Interviewer: The target is an ECF RNA polymerase sigma-E factor from Planctomycetia, possibly just one domain of it.

Target sequence: MLIPDAKLVEAARGGDLASFGLLYERHYRMAVGIARCRLNDPHLAEDAAQEAFAIACRTIHALRDPRRFAEWLGTICRRAASRLDADRPPHEPLDEAPEGADDPGLRTLRLQVREALQSLDETAREVVVLRHFSGLSYEEIGRALGLSAQSVHGHLQRARGKLARALDPHDPSGAGARS

Starting design, a 76-residue minibinder: SNEFVRVLRKIFLAMFPRAIPSMDKEEAKEKAEKQAEVFREDLEEDGEYSEEEIEKYVERLKEEMNELIEELEKER

Modelled complex:
Amino acid sequence: MLIPDAKLVEAARGGDLASFGLLYERHYRMAVGIARCRLNDPHLAEDAAQEAFAIACRTIHALRDPRRFAEWLGTICRRAASRLDADRPPHEPLDEAPEGADDPGLRTLRLQVREALQSLDETAREVVVLRHFSGLSYEEIGRALGLSAQSVHGHLQRARGKLARALDPHDPSGAGARS
Amino acid sequence: SNEFVRVLRKIFLAMFPRAIPSMDKEEAKEKAEKQAEVFREDLEEDGEYSEEEIEKYVERLKEEMNELIEELEKER
């Protein structure tokens, strides 16, 4: 049985740091995923997530609806990630591994997926990353993004369709030709 | 269909982080198991695959992710 976010938030407002620690553990993967949508550097993405939790801890009294903690945290994380992104020189995303760690086929695939993700709108990108990078359930994604689980599923299916075309570019006519 | 599982597997592999600077080998293996669970759930929800087919696809993905983890250990 999971303690609802709302109960943990109420306890944390009362000074129960252990309850905030549970919110941290529960939502850390979500926060990193949202940050990775804006920051391709995994160090900066973790920094943004940690900054978001520090802000959330200091400002937890400002959260008006304790049931919306995940969505509220997501907003803080997007702002933190945007600040960190603006503070560094622009550059193309780098491989998460040292040079030579991926074979050429995997390196190509990673670049193709990264490019395809950038072509999605922000909601679709976050849904894909939260599902496939962060490992969240549809319900968890829905709480983070303010969507029903059914809406998350719809966004995910449409985004996967766009990714499929990018990863296996067929003639749009459906002829199956590749070039 | 076969196309769905192929694309889905590619997405999971492309997003699998092998070298988060704070992640050691054991953490990477735990991540691989978690991602394999999510992949299984997606295949189950699609409804086009038998349990035997799903198990085969999930094991293949786990093997591929573990190979990536092992290659990083050799690079050290």

What is the site like?

Designer: It is mostly helical, mixing hydrophobic side chains with arginines and histidines. All structures and binding effects here are computed, not measured. Each step edits the binder's parent sequence, the best so far.

Interviewer: Take V7R. In helix 1, V7 rests against the target's A164. Does the edit hurt binding?

Designer: Yes, predicted binding falls. R7 keeps that contact and adds a salt bridge to the target's D168, so the contacts don't explain the loss.

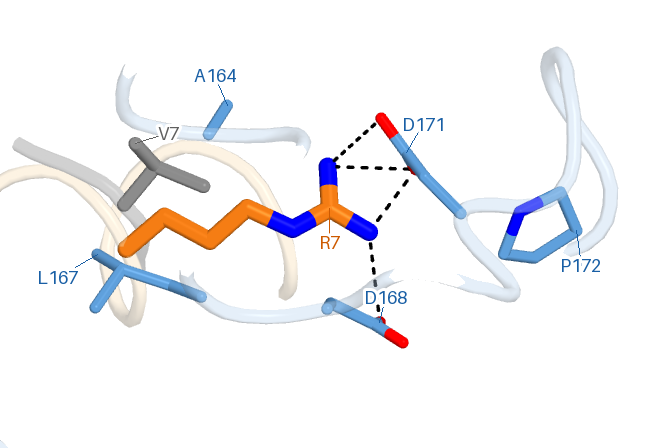
V7R near the target's A164 and D168, with the old side chain gray, the new one orange and target residues blue. Only one of the repeated predictions is pictured each time, with dashes for its possible hydrogen bonds; the text follows the consensus of the predictions, so the two can differ.

Interviewer: L72N changes a helix 3 leucine that grazes the target's A101. Is affinity gained or lost?

Designer: It is predicted to rise, and this becomes the parent sequence. N72 has no stable target contact. Perhaps a polar residue better suits a largely exposed position.

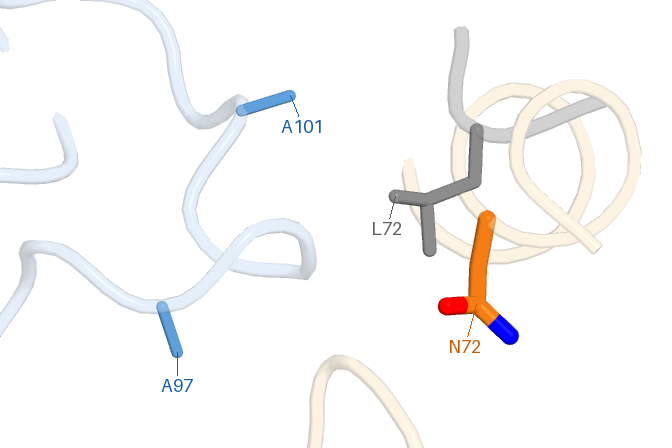
L72N with the target's A97 and A101.

Interviewer: E30K reverses a helix 2 charge that has no lasting target contact. Does it help or hurt?

Designer: Neither, by prediction. K30 also stays clear of the target, which probably explains it. The parent sequence stands.

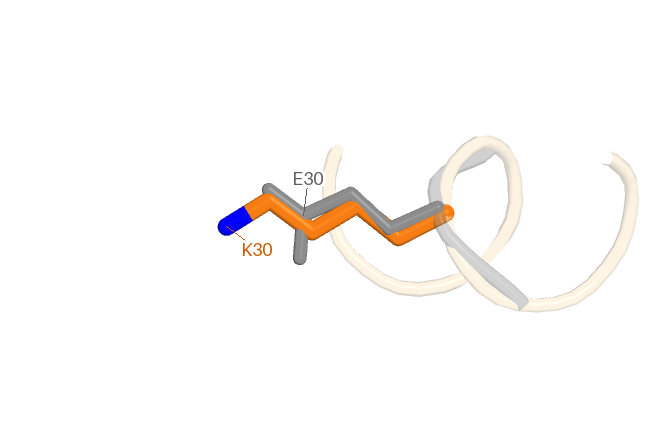
E30K, with no target residue close enough to draw.

Interviewer: In helix 1, F4 also lacks a steady partner. Does F4Y improve binding?

Designer: No, modelled binding is on a par, and the edit is dropped. Y4 only brushes the target's R160 and G176, apparently too lightly to matter.

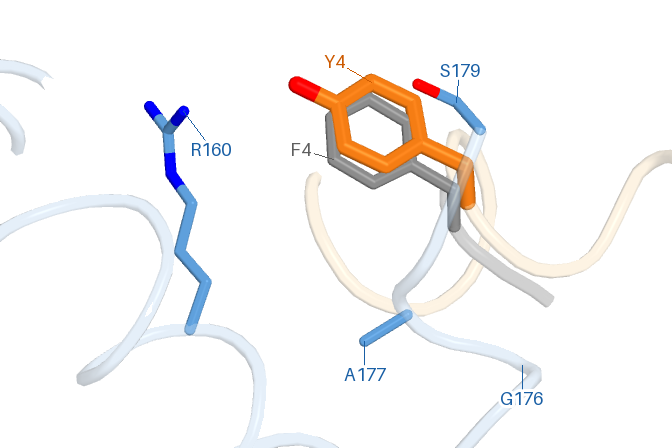
F4Y near the target's R160 and G176.

Interviewer: In K10I+L13Y, K10 lies against the target's L109, and L13 skims its L106 and R110. Does the pair hurt?

Designer: Yes, predicted binding drops sharply. Both new residues pack on the target's L109, and Y13 also on L106, while the binder's A14 loses L109. Tyrosine may crowd this patch, but the edits aren't tested apart.

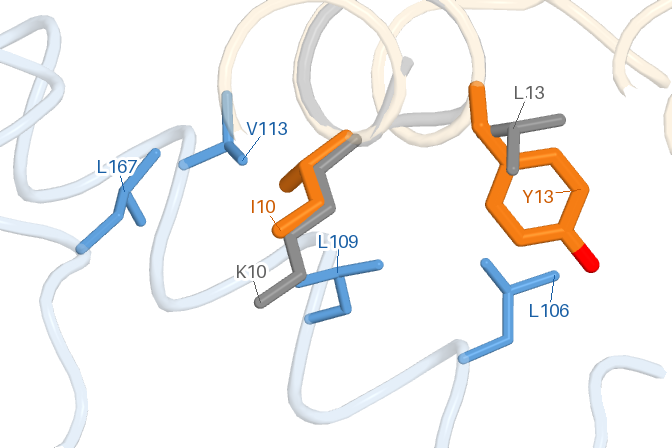
K10I+L13Y with the target's L106 and L109.

Interviewer: L13N+V38F alters that leucine and helix 2's V38, which sits against the target's R131 and G135. Gain or loss?

Designer: A large predicted loss, with no reliable bound arrangement. Phenylalanine may be too big so near the target's backbone, or asparagine may weaken helix 1.

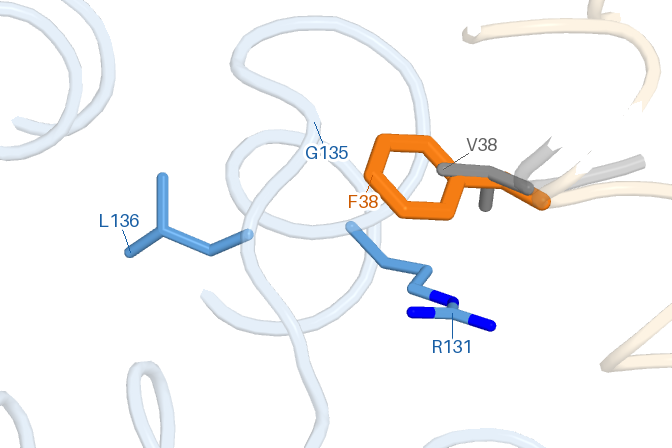
V38F beside the target's R131 and G135.

Interviewer: Consider L8F+V38A+E45I. Besides V38's contacts, L8 lightly meets the target's H132 and R160, and helix 2's E45 hydrogen-bonds to its Y138 and H153. Help or harm?

Designer: Considerable harm, as computed. F8 packs on the target's R160, A38 keeps R131 but loses G135, and I45 lies on Y138 without the hydrogen bonds. Poorer packing at binder position 38 could contribute, though no edit is isolated.

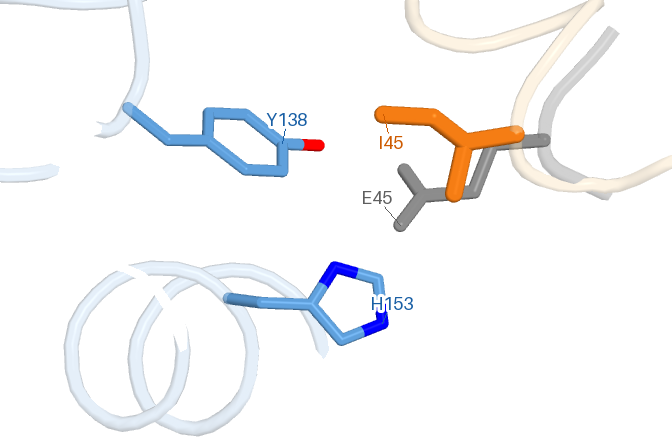
E45I with the target's Y138 and H153.

Interviewer: L13Q+M15N includes M15, nestled among the target's L117, V129, H132 and F133. Is binding improved?

Designer: No, it is predicted to decline steeply, and no convincing complex emerges. A short, polar asparagine probably cannot fill methionine's hydrophobic pocket, although L13Q may share the blame.

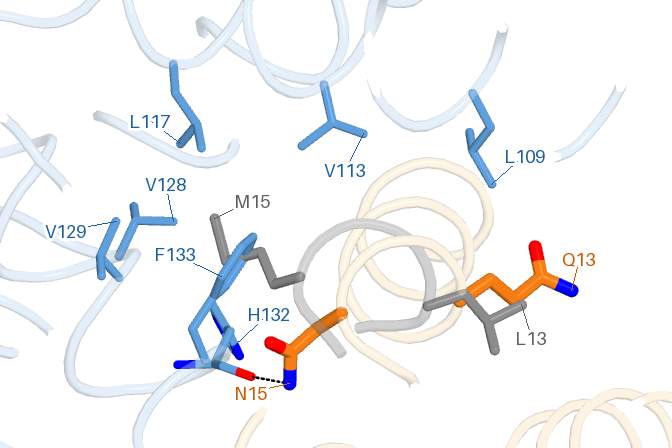
M15N+L13Q with the target's L117, V129, H132 and F133.

Interviewer: F16L+I20A+P21K lies in helix 1. F16's backbone hydrogen-bonds to the target's R110, I20 grazes its E46, and P21 rests on its H43. Does this hurt?

Designer: Yes, modelled binding weakens. L16 keeps the hydrogen bond, but A20 loses contact and K21 hardly reaches the target's H43. The binder's A14, P17 and S22 also lose contacts, suggesting this stretch sits less snugly.

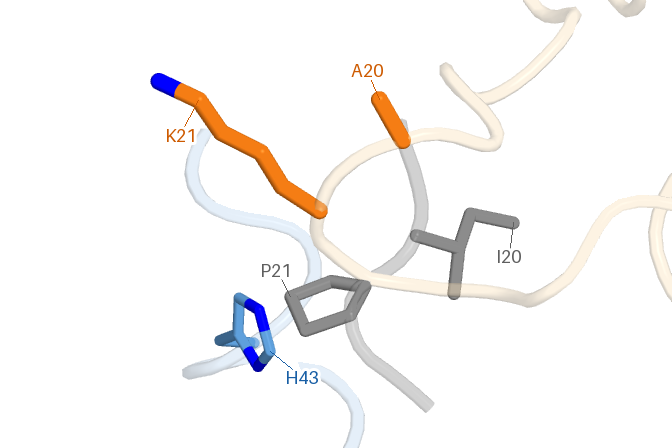
P21K+I20A near the target's H43, with the old binder laid onto the new pose.

Interviewer: R18L+E45I replaces that glutamate and helix 1's R18, which salt-bridges to the target's D102 and touches its E99 and G100. Does affinity rise or fall?

Designer: Predicted affinity rises, giving a new parent sequence. The binder shifts: L18 packs on the target's R110, V113 and F133, its backbone bonds to R36, and I45 lies on Y138. Leucine plausibly extends the hydrophobic interface and removes a positive charge near the target's R110. Credit belongs to the pair, though E45I evidently isn't ruinous in every combination.

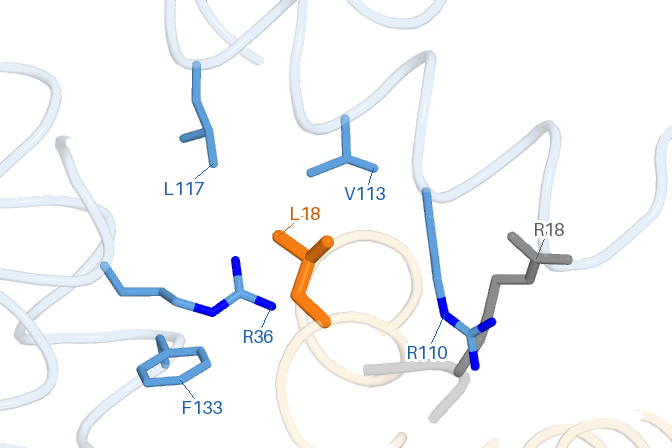
R18L with the target's R36, R110, V113 and F133, the old binder laid onto the new pose.

Interviewer: In I11P+F12Y, both old residues pack on the target's H132, and I11 also on its R160 and L163. Help or hurt?

Designer: It hurts computed binding. Both keep the target's H132, but P11 loses R160, and the binder's M15 loses V129. Proline may distort helix 1, though tyrosine's part is unknown.

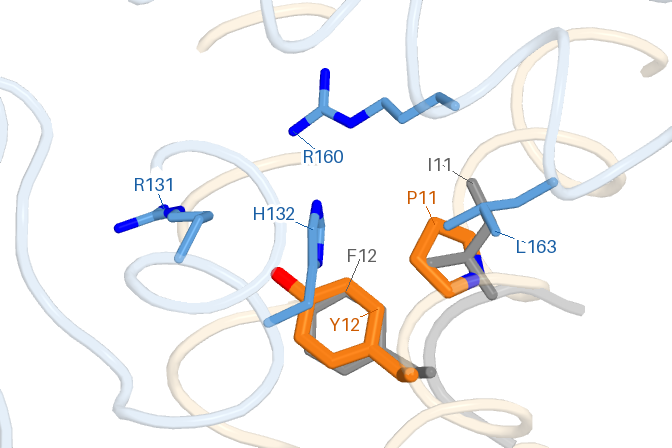
I11P+F12Y with the target's H132, R160 and L163.

Interviewer: Now R6L+K31R. Helix 1's R6 bonds to the target's D171 and S173, and helix 2's K31 to the backbone of its F133. Is binding better?

Designer: No, it is expected to be weaker. L6 loses both partners, while R31 keeps its hydrogen bond but lies near the target's R29. The binder shifts, possibly through repulsion between those arginines.

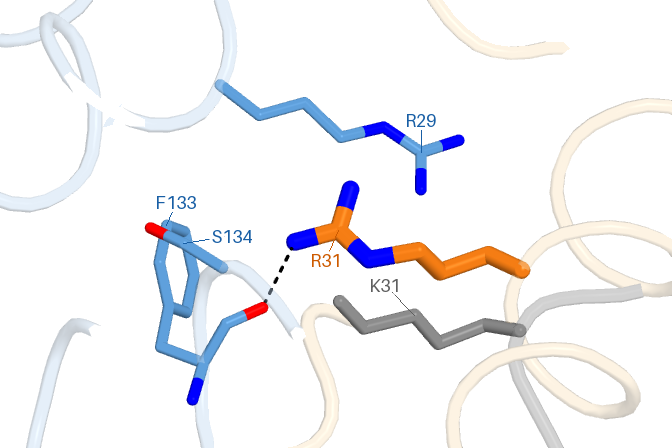
K31R with the target's R29 and F133.

Interviewer: In L8S+D42W+I45A, L8 leans on the target's R160, helix 2's D42 salt-bridges to its R131 and R160, and I45 covers its Y138. Is this damaging?

Designer: Yes, severely in the prediction, which finds no dependable pose. Tryptophan cannot replace aspartate's charge between two arginines, and the smaller residues probably give up packing too.

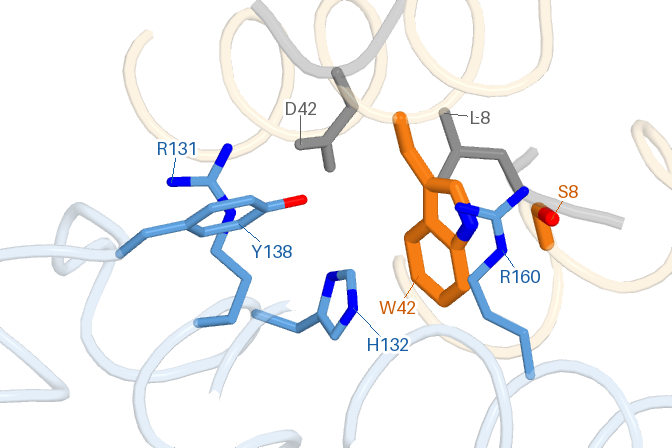
D42W+L8S with the target's R131, H132, Y138 and R160.

Interviewer: P17A+P21E+S22P spans the end of helix 1 and the following loop. P17 contacts the target's L106 and R110, P21 just reaches R110, and S22 skims H43 and E46. Is affinity gained or lost?

Designer: Gained, by prediction, and this becomes the parent sequence. A17 packs on the target's L109 and keeps the backbone bond to R110. E21 lies against R110 and salt-bridges to R114, while P22 meets P42. An acid likely suits those arginines, and moving prolines may help the helix, but the effects are inseparable.

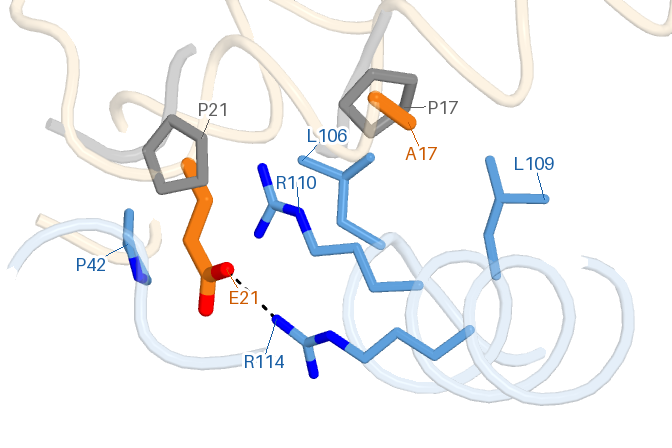
P17A+P21E with the target's L109, R110 and R114.

Interviewer: In R6W+L8N+E71F, R6 pairs with the target's D171, L8 touches its R160, and helix 3's E71 its L106. Does it help or hurt?

Designer: Neither: predicted binding holds, and the parent sequence stays. W6 loses the salt bridge, N8 makes only glancing contacts, and F71 packs on the target's L106. Either the lost contacts matter little or new packing offsets them.

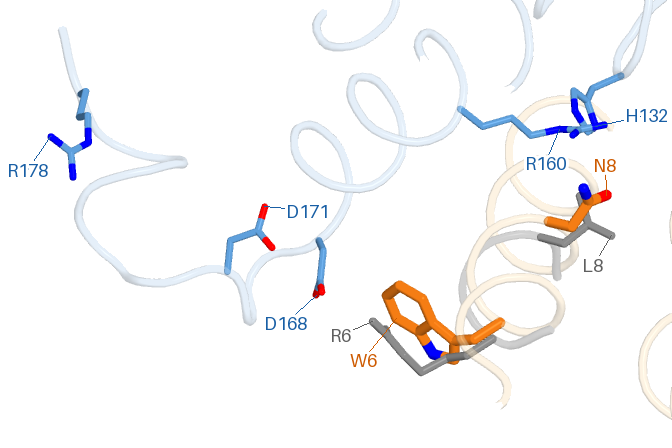
R6W+L8N with the target's H132, R160 and D171.

Interviewer: Which design is best overall?

Designer: The one carrying L72N, R18L+E45I and P17A+P21E+S22P. It is predicted to bind far better than the start, with a confidently modelled interface.

Final sequence: SNEFVRVLRKIFLAMFALAIEPMDKEEAKEKAEKQAEVFREDLEIDGEYSEEEIEKYVERLKEEMNELIEENEKER

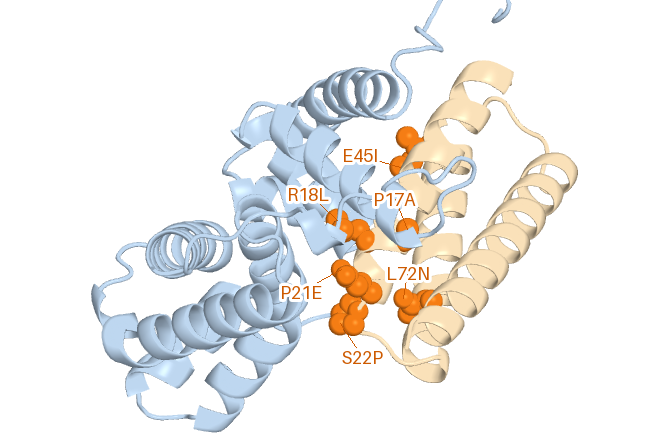
The final complex, target pale blue and binder pale orange, with changed side chains as orange spheres.

Interviewer: What does this target want from a binder?

Designer: The predictions favor a hydrophobic face on helix 1, with I11, F12, A14, M15 and L18 covering the target's V113, L117, H132, F133 and L163. On helix 2, they favor a compact V38 against the target's G135 and accept I45 on its Y138. Acids border this core: the binder's E21 pairs with the target's R114, E41 with R131, and D42 with R131 and R160. The binder's K31 and Q35 hydrogen-bond to the target's backbone, and polar N72 ends up bonding to its R110.

Binder positions 4 and 30 tolerate the substitutions tried. The predictions disfavor arginine at 7 and, with the caution that these edits come in groups, proline at 11, a small polar residue at 15, bulk at 38 or 42, and the replacements tried at 13.